Side-chain changes in a nanobody against a Reichenbachiella protein

The target is a tetratricopeptide repeat-containing protein from Reichenbachiella.

Target sequence: MKNTIKTITFVVAAVLFMNTSSFASGAKEKAVEKAVSVVENGAPDDWMLLAEQADYLIKKNAGIANAKGWIQESLSIKEAPYNLEVMGDYYSKCNLNKQATEYYIKSMDAMKVENANVNTTHIQDKIAALR

Starting nanobody, numbered sequentially along the chain: DVQLQESGGGLVQAGGSLRLSCAASGSISSFEAVGWWRQAPGKEREFVARILSDGRIQLADSVKGRFTISIDSAENTLALQMNRLKPEDTAVYYCFARDDDIYWGQGTQVTVSS

Co-folded model of the target and the binder:
Amino acid sequence: MKNTIKTITFVVAAVLFMNTSSFASGAKEKAVEKAVSVVENGAPDDWMLLAEQADYLIKKNAGIANAKGWIQESLSIKEAPYNLEVMGDYYSKCNLNKQATEYYIKSMDAMKVENANVNTTHIQDKIAALR
Amino acid sequence: DVQLQESGGGLVQAGGSLRLSCAASGSISSFEAVGWWRQAPGKEREFVARILSDGRIQLADSVKGRFTISIDSAENTLALQMNRLKPEDTAVYYCFARDDDIYWGQGTQVTVSS
């Protein structure tokens, strides 16, 4: 795909796209390497760390398989508003809007258990955006 | 789907040893992490030991020097050798694996009597 262009005589635009794609691909690979290192060097039961690194990769649109495993393990240790929201973000990234909505609602409910007066606008906006 | 099954639990006197095994329906060496957690009555589940895909081993401080974790590739099993057992090691022990999903065994009871 990207590598097949380098051996074919294409115009300057092809070279620019290849270089741009190479930098973008390298940035994603480095993001995954960094997140994997953080998870592997962290405490095995640190649910917050797992969720944070999953969140990081989801936002980078990188290493989605790693993020999936990490957020699931995070939730298996403790369910909290933050990691429930990250699971919603994972499903949203996958275009699984029904599942995303379910987890956003769970996150919002968990927030209200911790503080009945909490502002849930950002979660409600995420749910609305799935339409 | 991956299934995990623990064996080797039982009743042992303090100072004794037990060896737990976890059989996997898929290749145990293919996971990003495999390990053991435990849950004592009325307590939250707690980490015991794991092996990462690069072979690194991590142990909870409470079991360092007493427990050893290993993979038997020939039998496709994860093992936990538990030595110098204490009453506070009494718990249900769960085998755990993670790739892009997570998997739990059903658990095996370990009871350490004084």

All structures here are computed, so read every effect on binding as a prediction rather than a measurement.

The first mutant makes the changes Asp100Ser/Ile102Phe in CDR3 of the starting nanobody, our initial template. Asp100 rests against target Ala65 and hydrogen bonds through its backbone to target Gln72, while Ile102 lies against target Gln72 and Glu73. The double substitution is predicted to reduce affinity sharply. No reliable bound arrangement emerges, and the effects of the two changes cannot be separated here.

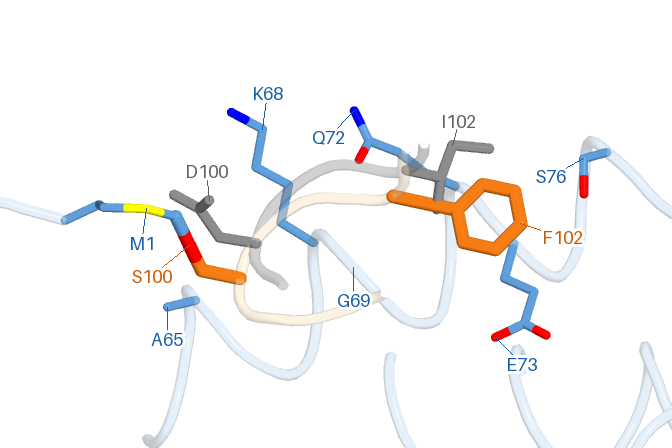
Asp100Ser/Ile102Phe is shown with old side chains in gray, new ones in orange, and target residues, including Ala65, Gln72 and Glu73, in blue. Only one of the repeated predictions is pictured each time, with dashes for its possible hydrogen bonds; the description keeps to bonds found in a majority of the models.

Ile102Arg alone replaces the isoleucine lying against target Gln72 and Glu73 with a long, positive side chain. The variant shows much poorer predicted binding, and its placement on the target is uncertain. Although Glu73 offers an opposite charge, this spot may need the compact, nonpolar shape of isoleucine.

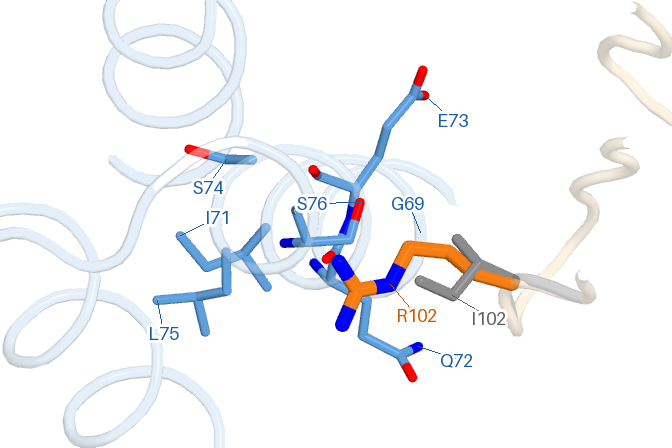
Ile102Arg is laid onto the template's pose near target Gln72, Glu73 and Ser76.

Arg50Pro changes a CDR2 residue that leans on target Pro44. It yields a binder expected to grip the target far less firmly than the template does, with no dependable model of the complex. Proline lacks arginine's reach and restricts the backbone, so either lost contact or a distorted CDR2 could be responsible.

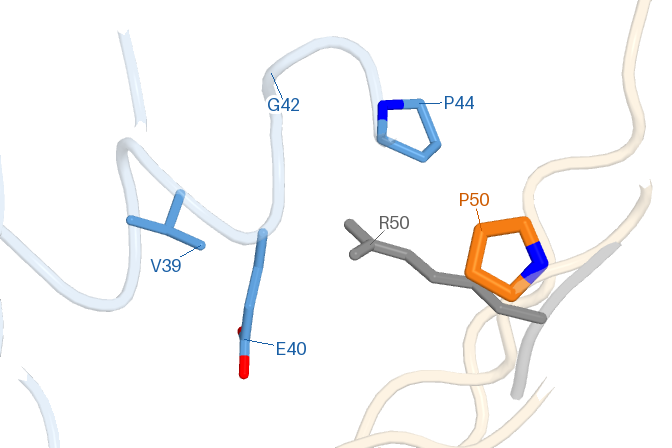
Arg50Pro is overlaid on the template's pose beside target Glu40, Gly42 and Pro44.

Gln58Ser/Asp101Trp alters two loops. In CDR2, Gln58 hydrogen bonds to the backbone of target Glu40 and touches target Pro44. In CDR3, Asp101 forms a salt bridge with target Lys68 and a hydrogen bond with target Gln72. The predicted effect on binding is strongly unfavorable, and the nanobody finds no clear position. Serine may be too short, or tryptophan too bulky for its polar neighbors.

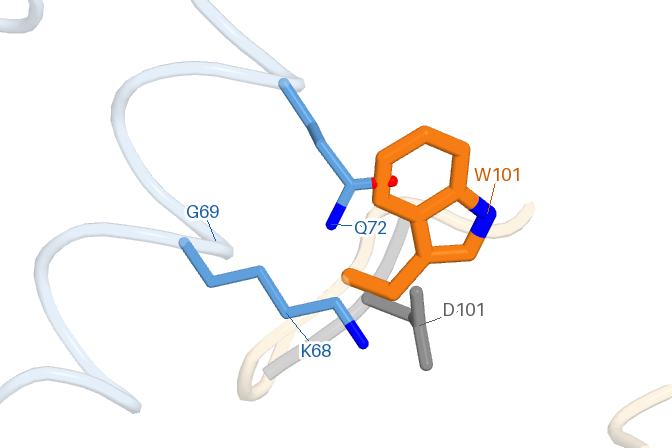
Asp101Trp is superimposed on the template's pose near target Lys68, Gly69 and Gln72.

Ser53Lys adds a positive charge at a CDR2 position that has no consistent contact with the target. The substitution enhances predicted affinity, and this mutant becomes the template. Lys53 makes no lasting contact either. Meanwhile, binder Glu32 loses its hydrogen bond to target Asn66 and now sits near the similarly charged target Glu40. These contacts do not explain the gain.

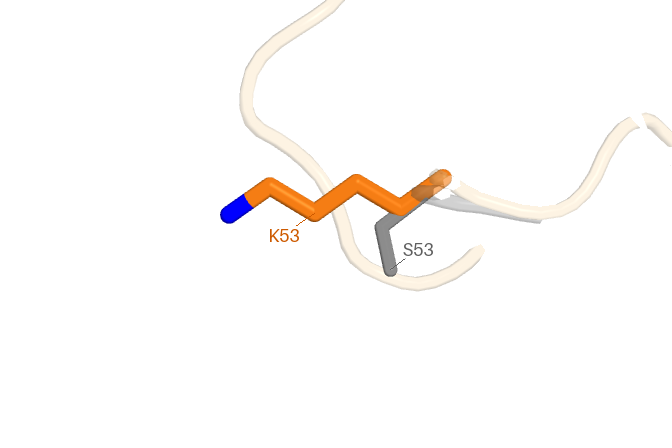
Ser53Lys is shown with no target residue close enough to be drawn.

Ile102Phe is now tried alone, putting an aromatic ring where isoleucine meets target Gln72 and Glu73. The variant shows far poorer computed binding and cannot be placed reliably. As with arginine, a larger side chain seems to fit badly against this stretch of target helix.

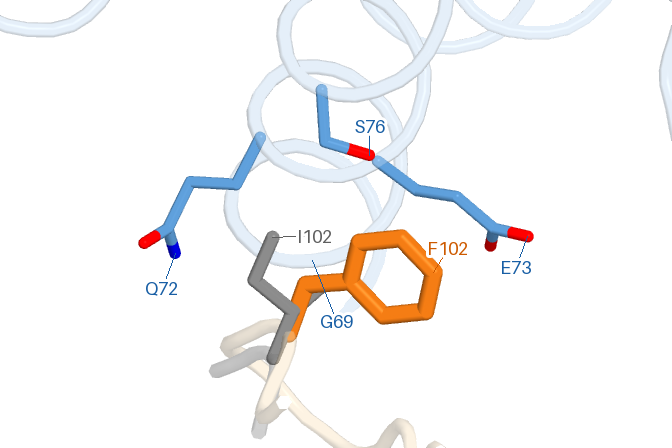
Ile102Phe is laid onto the template's pose beside target Gly69, Gln72, Glu73 and Ser76.

Asp101Asn/Ile102Phe combines that same replacement with a change to the aspartate that bonds to target Lys68 and Gln72. The resulting binder is predicted to hold the target less firmly than the template, and it is set aside. Asn101 hydrogen bonds to Lys68, while Phe102 touches target Gln72, Glu73 and Ser76 and bonds to Gln72 through its backbone. Elsewhere, binder Phe96 loses contact with Glu73, and hydrogen bonds from binder Gln58 and Asp100 disappear. The ring may find room only at the expense of other contacts.

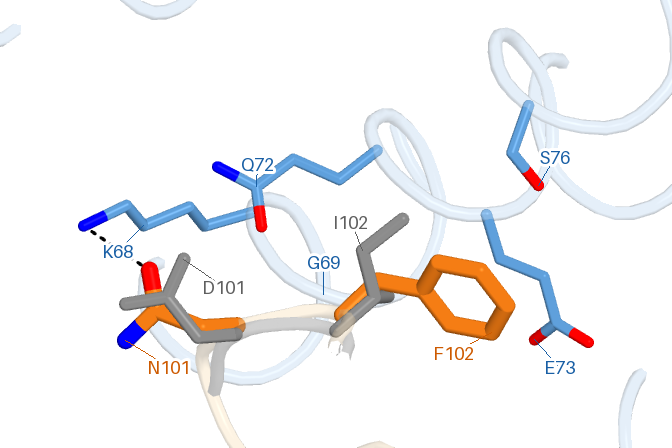
Asp101Asn/Ile102Phe is shown with target Lys68, Gln72, Glu73 and Ser76.

Glu32Asp/Asp101Asn shortens the CDR1 glutamate near target Glu40 and neutralizes the aspartate paired with target Lys68 and Gln72. The computed effect on binding is favorable, and both changes enter the template. Asp32 only grazes target Asn66 and is no longer close to Glu40. Asn101 hydrogen bonds to Lys68 in place of the salt bridge. Relief of charge repulsion is a plausible reason, although neither change is tested alone.

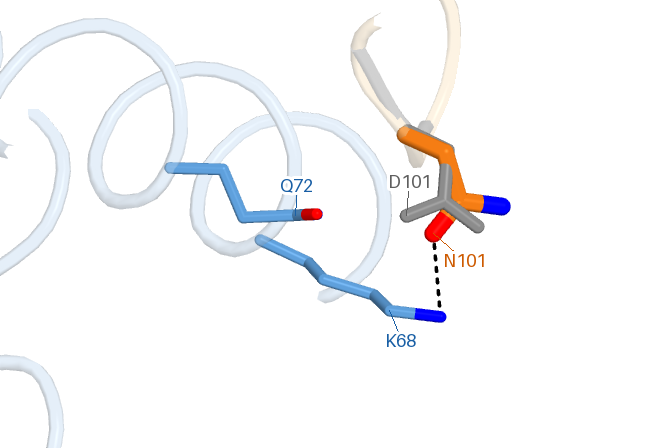
Asp101Asn is shown beside target Lys68 and Gln72.

Arg50Tyr/Ile102Leu replaces the arginine on target Pro44 and the isoleucine on target Gln72 and Glu73. Together the substitutions greatly reduce predicted affinity, leaving no trustworthy view of the new contacts. Tyrosine is stiffer than arginine, and leucine branches at a different point from isoleucine, so either could spoil a close fit.

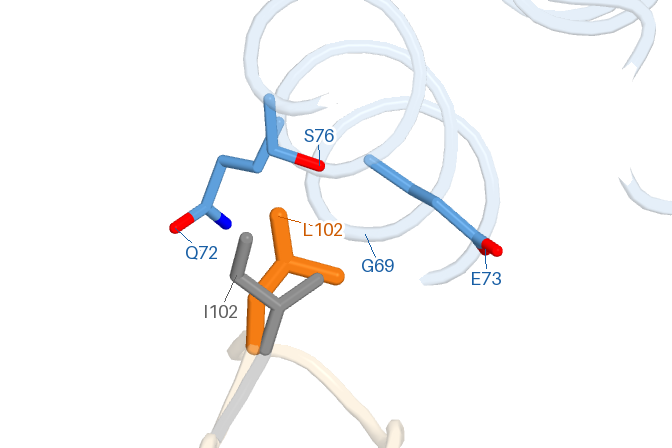
Ile102Leu is overlaid on the template's pose near target Gln72, Glu73 and Ser76.

Asp32Asn/Asp54Glu removes the charge from the residue grazing target Asn66 and lengthens a CDR2 acid that lies near target Glu40. The variant shows much weaker modeled binding, with no settled position on the target. A longer acid at 54 might bring like charges closer, but a cost from Asn32 cannot be excluded.

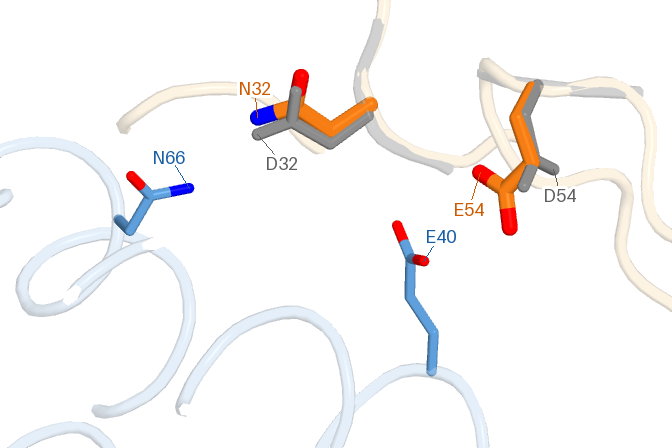
Asp32Asn/Asp54Glu is laid onto the template's pose with target Glu40 and Asn66.

Arg98Gly/Ile102Phe changes two CDR3 residues. Arg98 lies across target Gly69, Trp70 and Glu73 and forms a salt bridge with that glutamate, while Ile102 meets target Gln72 and Glu73. The pair yields a binder expected to grip far more loosely, and its bound arrangement is unresolved. Glycine removes both arginine's contact surface and its charge, but Ile102Phe is already damaging alone, so glycine's share is unknown.

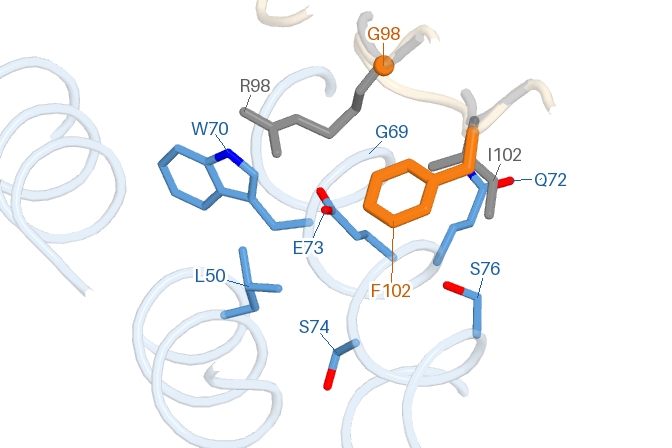
Arg98Gly/Ile102Phe is superimposed on the template's pose near target Gly69, Trp70, Gln72 and Glu73.

Leu52Ala/Asn101Gln trims the CDR2 leucine resting on target Glu40 and extends the asparagine bonded to target Lys68. The prediction for binding is very unfavorable, and no clear interface emerges. Alanine may be too small to reach Glu40, or glutamine may carry its amide past the best position for Lys68.

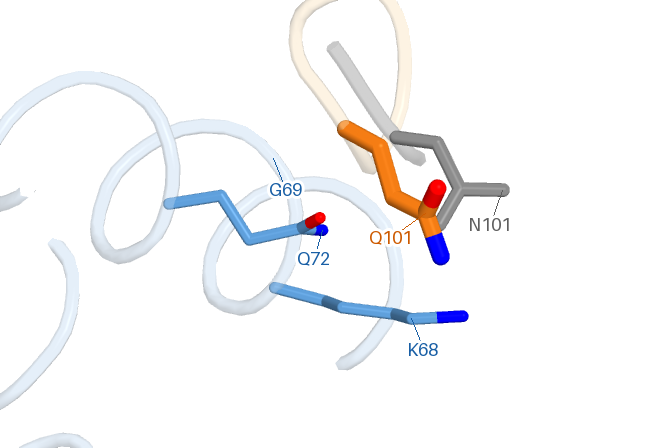
Asn101Gln is overlaid on the template's pose beside target Lys68, Gly69 and Gln72.

Arg98Phe/Ile102Leu replaces the arginine spanning target Gly69, Trp70 and Glu73, along with the isoleucine on target Gln72 and Glu73. These substitutions are predicted to lower affinity steeply, and the complex cannot be modeled with confidence. Phenylalanine offers a broad surface but cannot form the salt bridge, and leucine's shape may add to the loss.

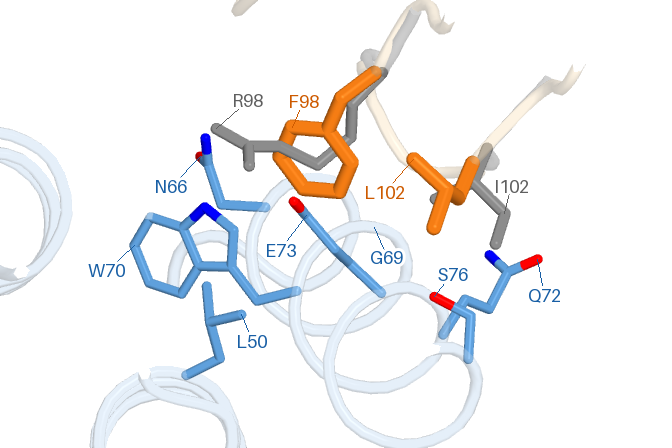
Arg98Phe/Ile102Leu is laid onto the template's pose near target Gly69, Trp70, Gln72 and Glu73.

Arg98Tyr/Asp100Glu puts a polar aromatic residue in place of the arginine paired with target Glu73 and lengthens the aspartate on target Ala65. The variant shows far poorer predicted binding and no reliable placement. Every mutant lacking Arg98 fares badly, which suggests that its charge and reach matter, though each also carries a second change.

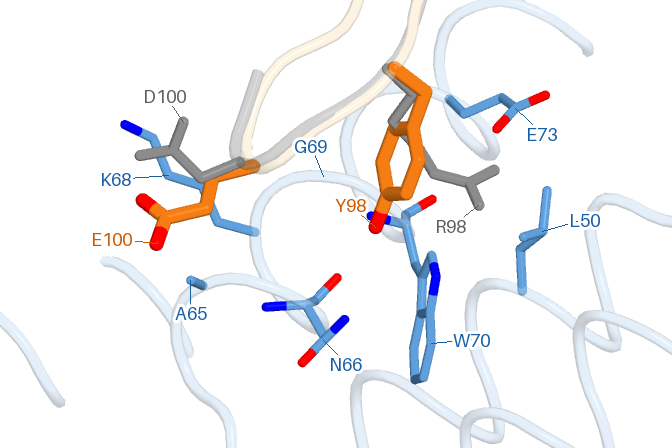
Arg98Tyr/Asp100Glu is superimposed on the template's pose near target Ala65, Gly69, Trp70 and Glu73.

Leu52Val/Asp54Ser changes two CDR2 neighbors of target Glu40: the leucine that presses against it and the aspartate that shares its charge. This yields a binder predicted to grip more firmly, and it becomes the template. Val52 keeps the contact with Glu40, and Ser54 hydrogen bonds to it. Binder Arg56 loses a salt bridge with Glu40, and binder Gln58 moves its hydrogen bond from the backbone of Glu40 to that of target Gly42. Trading repulsion for a hydrogen bond probably helps, but the gain belongs to the pair.

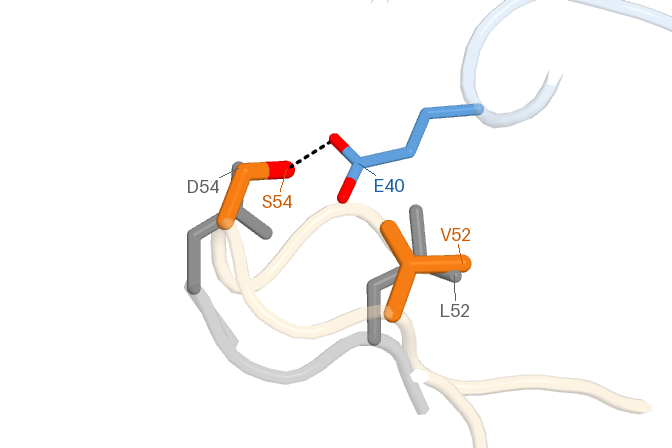
Leu52Val/Asp54Ser is shown beside target Glu40.

Asp100Ser alone changes a residue that touches target Ala65 and uses its backbone to hydrogen bond with target Gln72 and the backbone of target Gly69. The predicted effect on binding is about neutral, so the template keeps aspartate. Ser100 preserves all these contacts, probably because backbone bonds do not require a particular side chain. This points to Ile102Phe as the likelier problem in the first mutant, although the template has since changed.

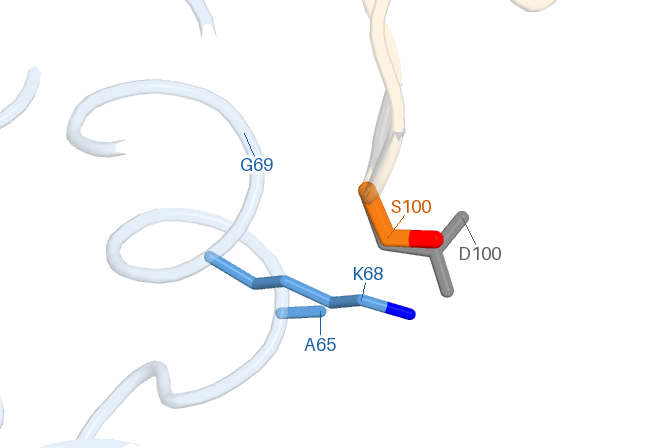
Asp100Ser is shown with target Ala65, Lys68 and Gly69.

Arg56Trp/Phe96Asp replaces a CDR2 arginine that now only brushes target Glu40 and Asn41, and a CDR3 phenylalanine that sits against target Glu73. The substitutions markedly reduce computed affinity and leave the binding position uncertain. Asp96 would remove a broad contact and put a negative charge near Glu73, though tryptophan's bulk at 56 could also contribute.

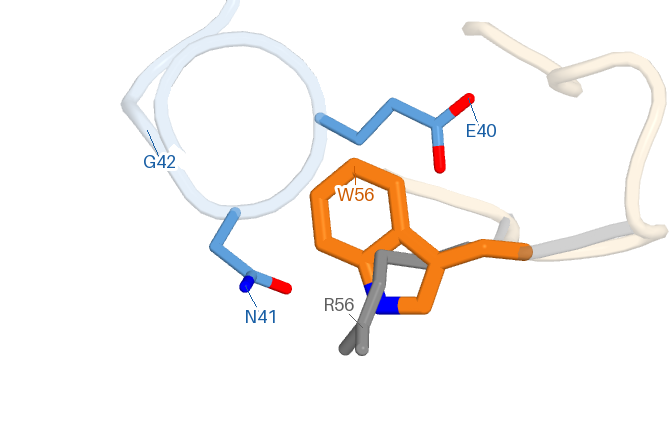
Arg56Trp is overlaid on the template's pose near target Glu40, Asn41 and Gly42.

Asp100Asn neutralizes the aspartate that rests on target Ala65 and bonds through its backbone to target Gly69 and Gln72. The variant shows essentially unchanged predicted binding and is not carried forward. Asn100 retains the Ala65 contact and the Gln72 bond but lacks the bond to Gly69. As with serine, losing the charge here appears to matter little.

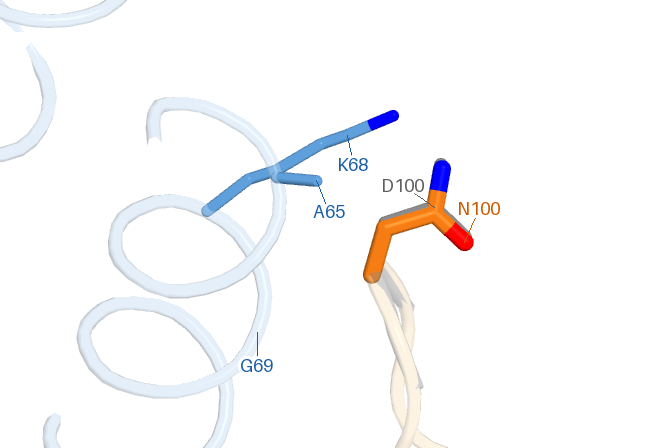
Asp100Asn is shown beside target Ala65, Lys68 and Gly69.

The best design overall carries Glu32Asp/Leu52Val/Ser53Lys/Asp54Ser/Asp101Asn. It is predicted to bind far better than the starting nanobody, and its interface is modeled with confidence.

Final sequence: DVQLQESGGGLVQAGGSLRLSCAASGSISSFDAVGWWRQAPGKEREFVARIVKSGRIQLADSVKGRFTISIDSAENTLALQMNRLKPEDTAVYYCFARDDNIYWGQGTQVTVSS

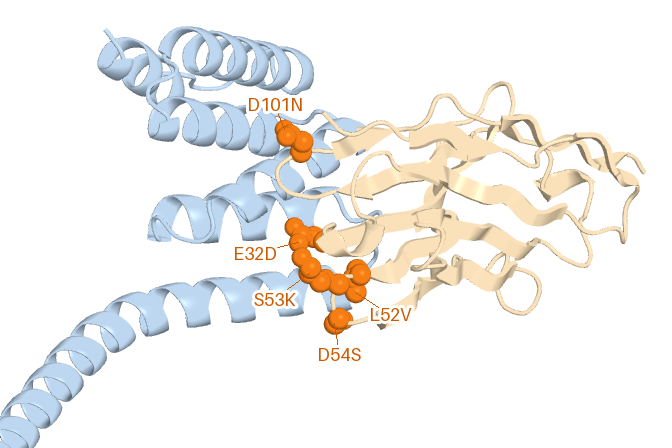
The whole final complex is shown with the target in pale blue, the binder in pale orange, and the side chains that differ from the start as orange spheres.

The predictions favor a binder whose CDR3 fits closely against the target helix around Gly69, Gln72 and Glu73. The clearest preference is for isoleucine at binder position 102, where arginine and phenylalanine each cost a great deal. Paired changes also support keeping an aromatic Phe96 and an Arg98 that pairs with target Glu73. Binder position 101 suits a short polar side chain that bonds to target Lys68 and Gln72, while position 100 hydrogen bonds through its backbone and accepts aspartate, serine or asparagine.

Around target Pro44, the favored design keeps binder Phe47, Arg50 and Gln58. Its framework also places Trp37 against target Asp45 and Ile77, and bonds binder Arg45 to the backbone of target Ser76, although no mutant tests the framework positions. Near target Glu40, the predictions favor a binder with a compact nonpolar residue at 52, a small neutral hydrogen bond donor at 54 and the shorter acid at 32, all inferred from paired changes. They also favor lysine at 53, for reasons the contacts leave open. They argue against proline at binder position 50, extra bulk at 102, removal of Arg98, and acidic side chains that crowd target Glu40 or Glu73.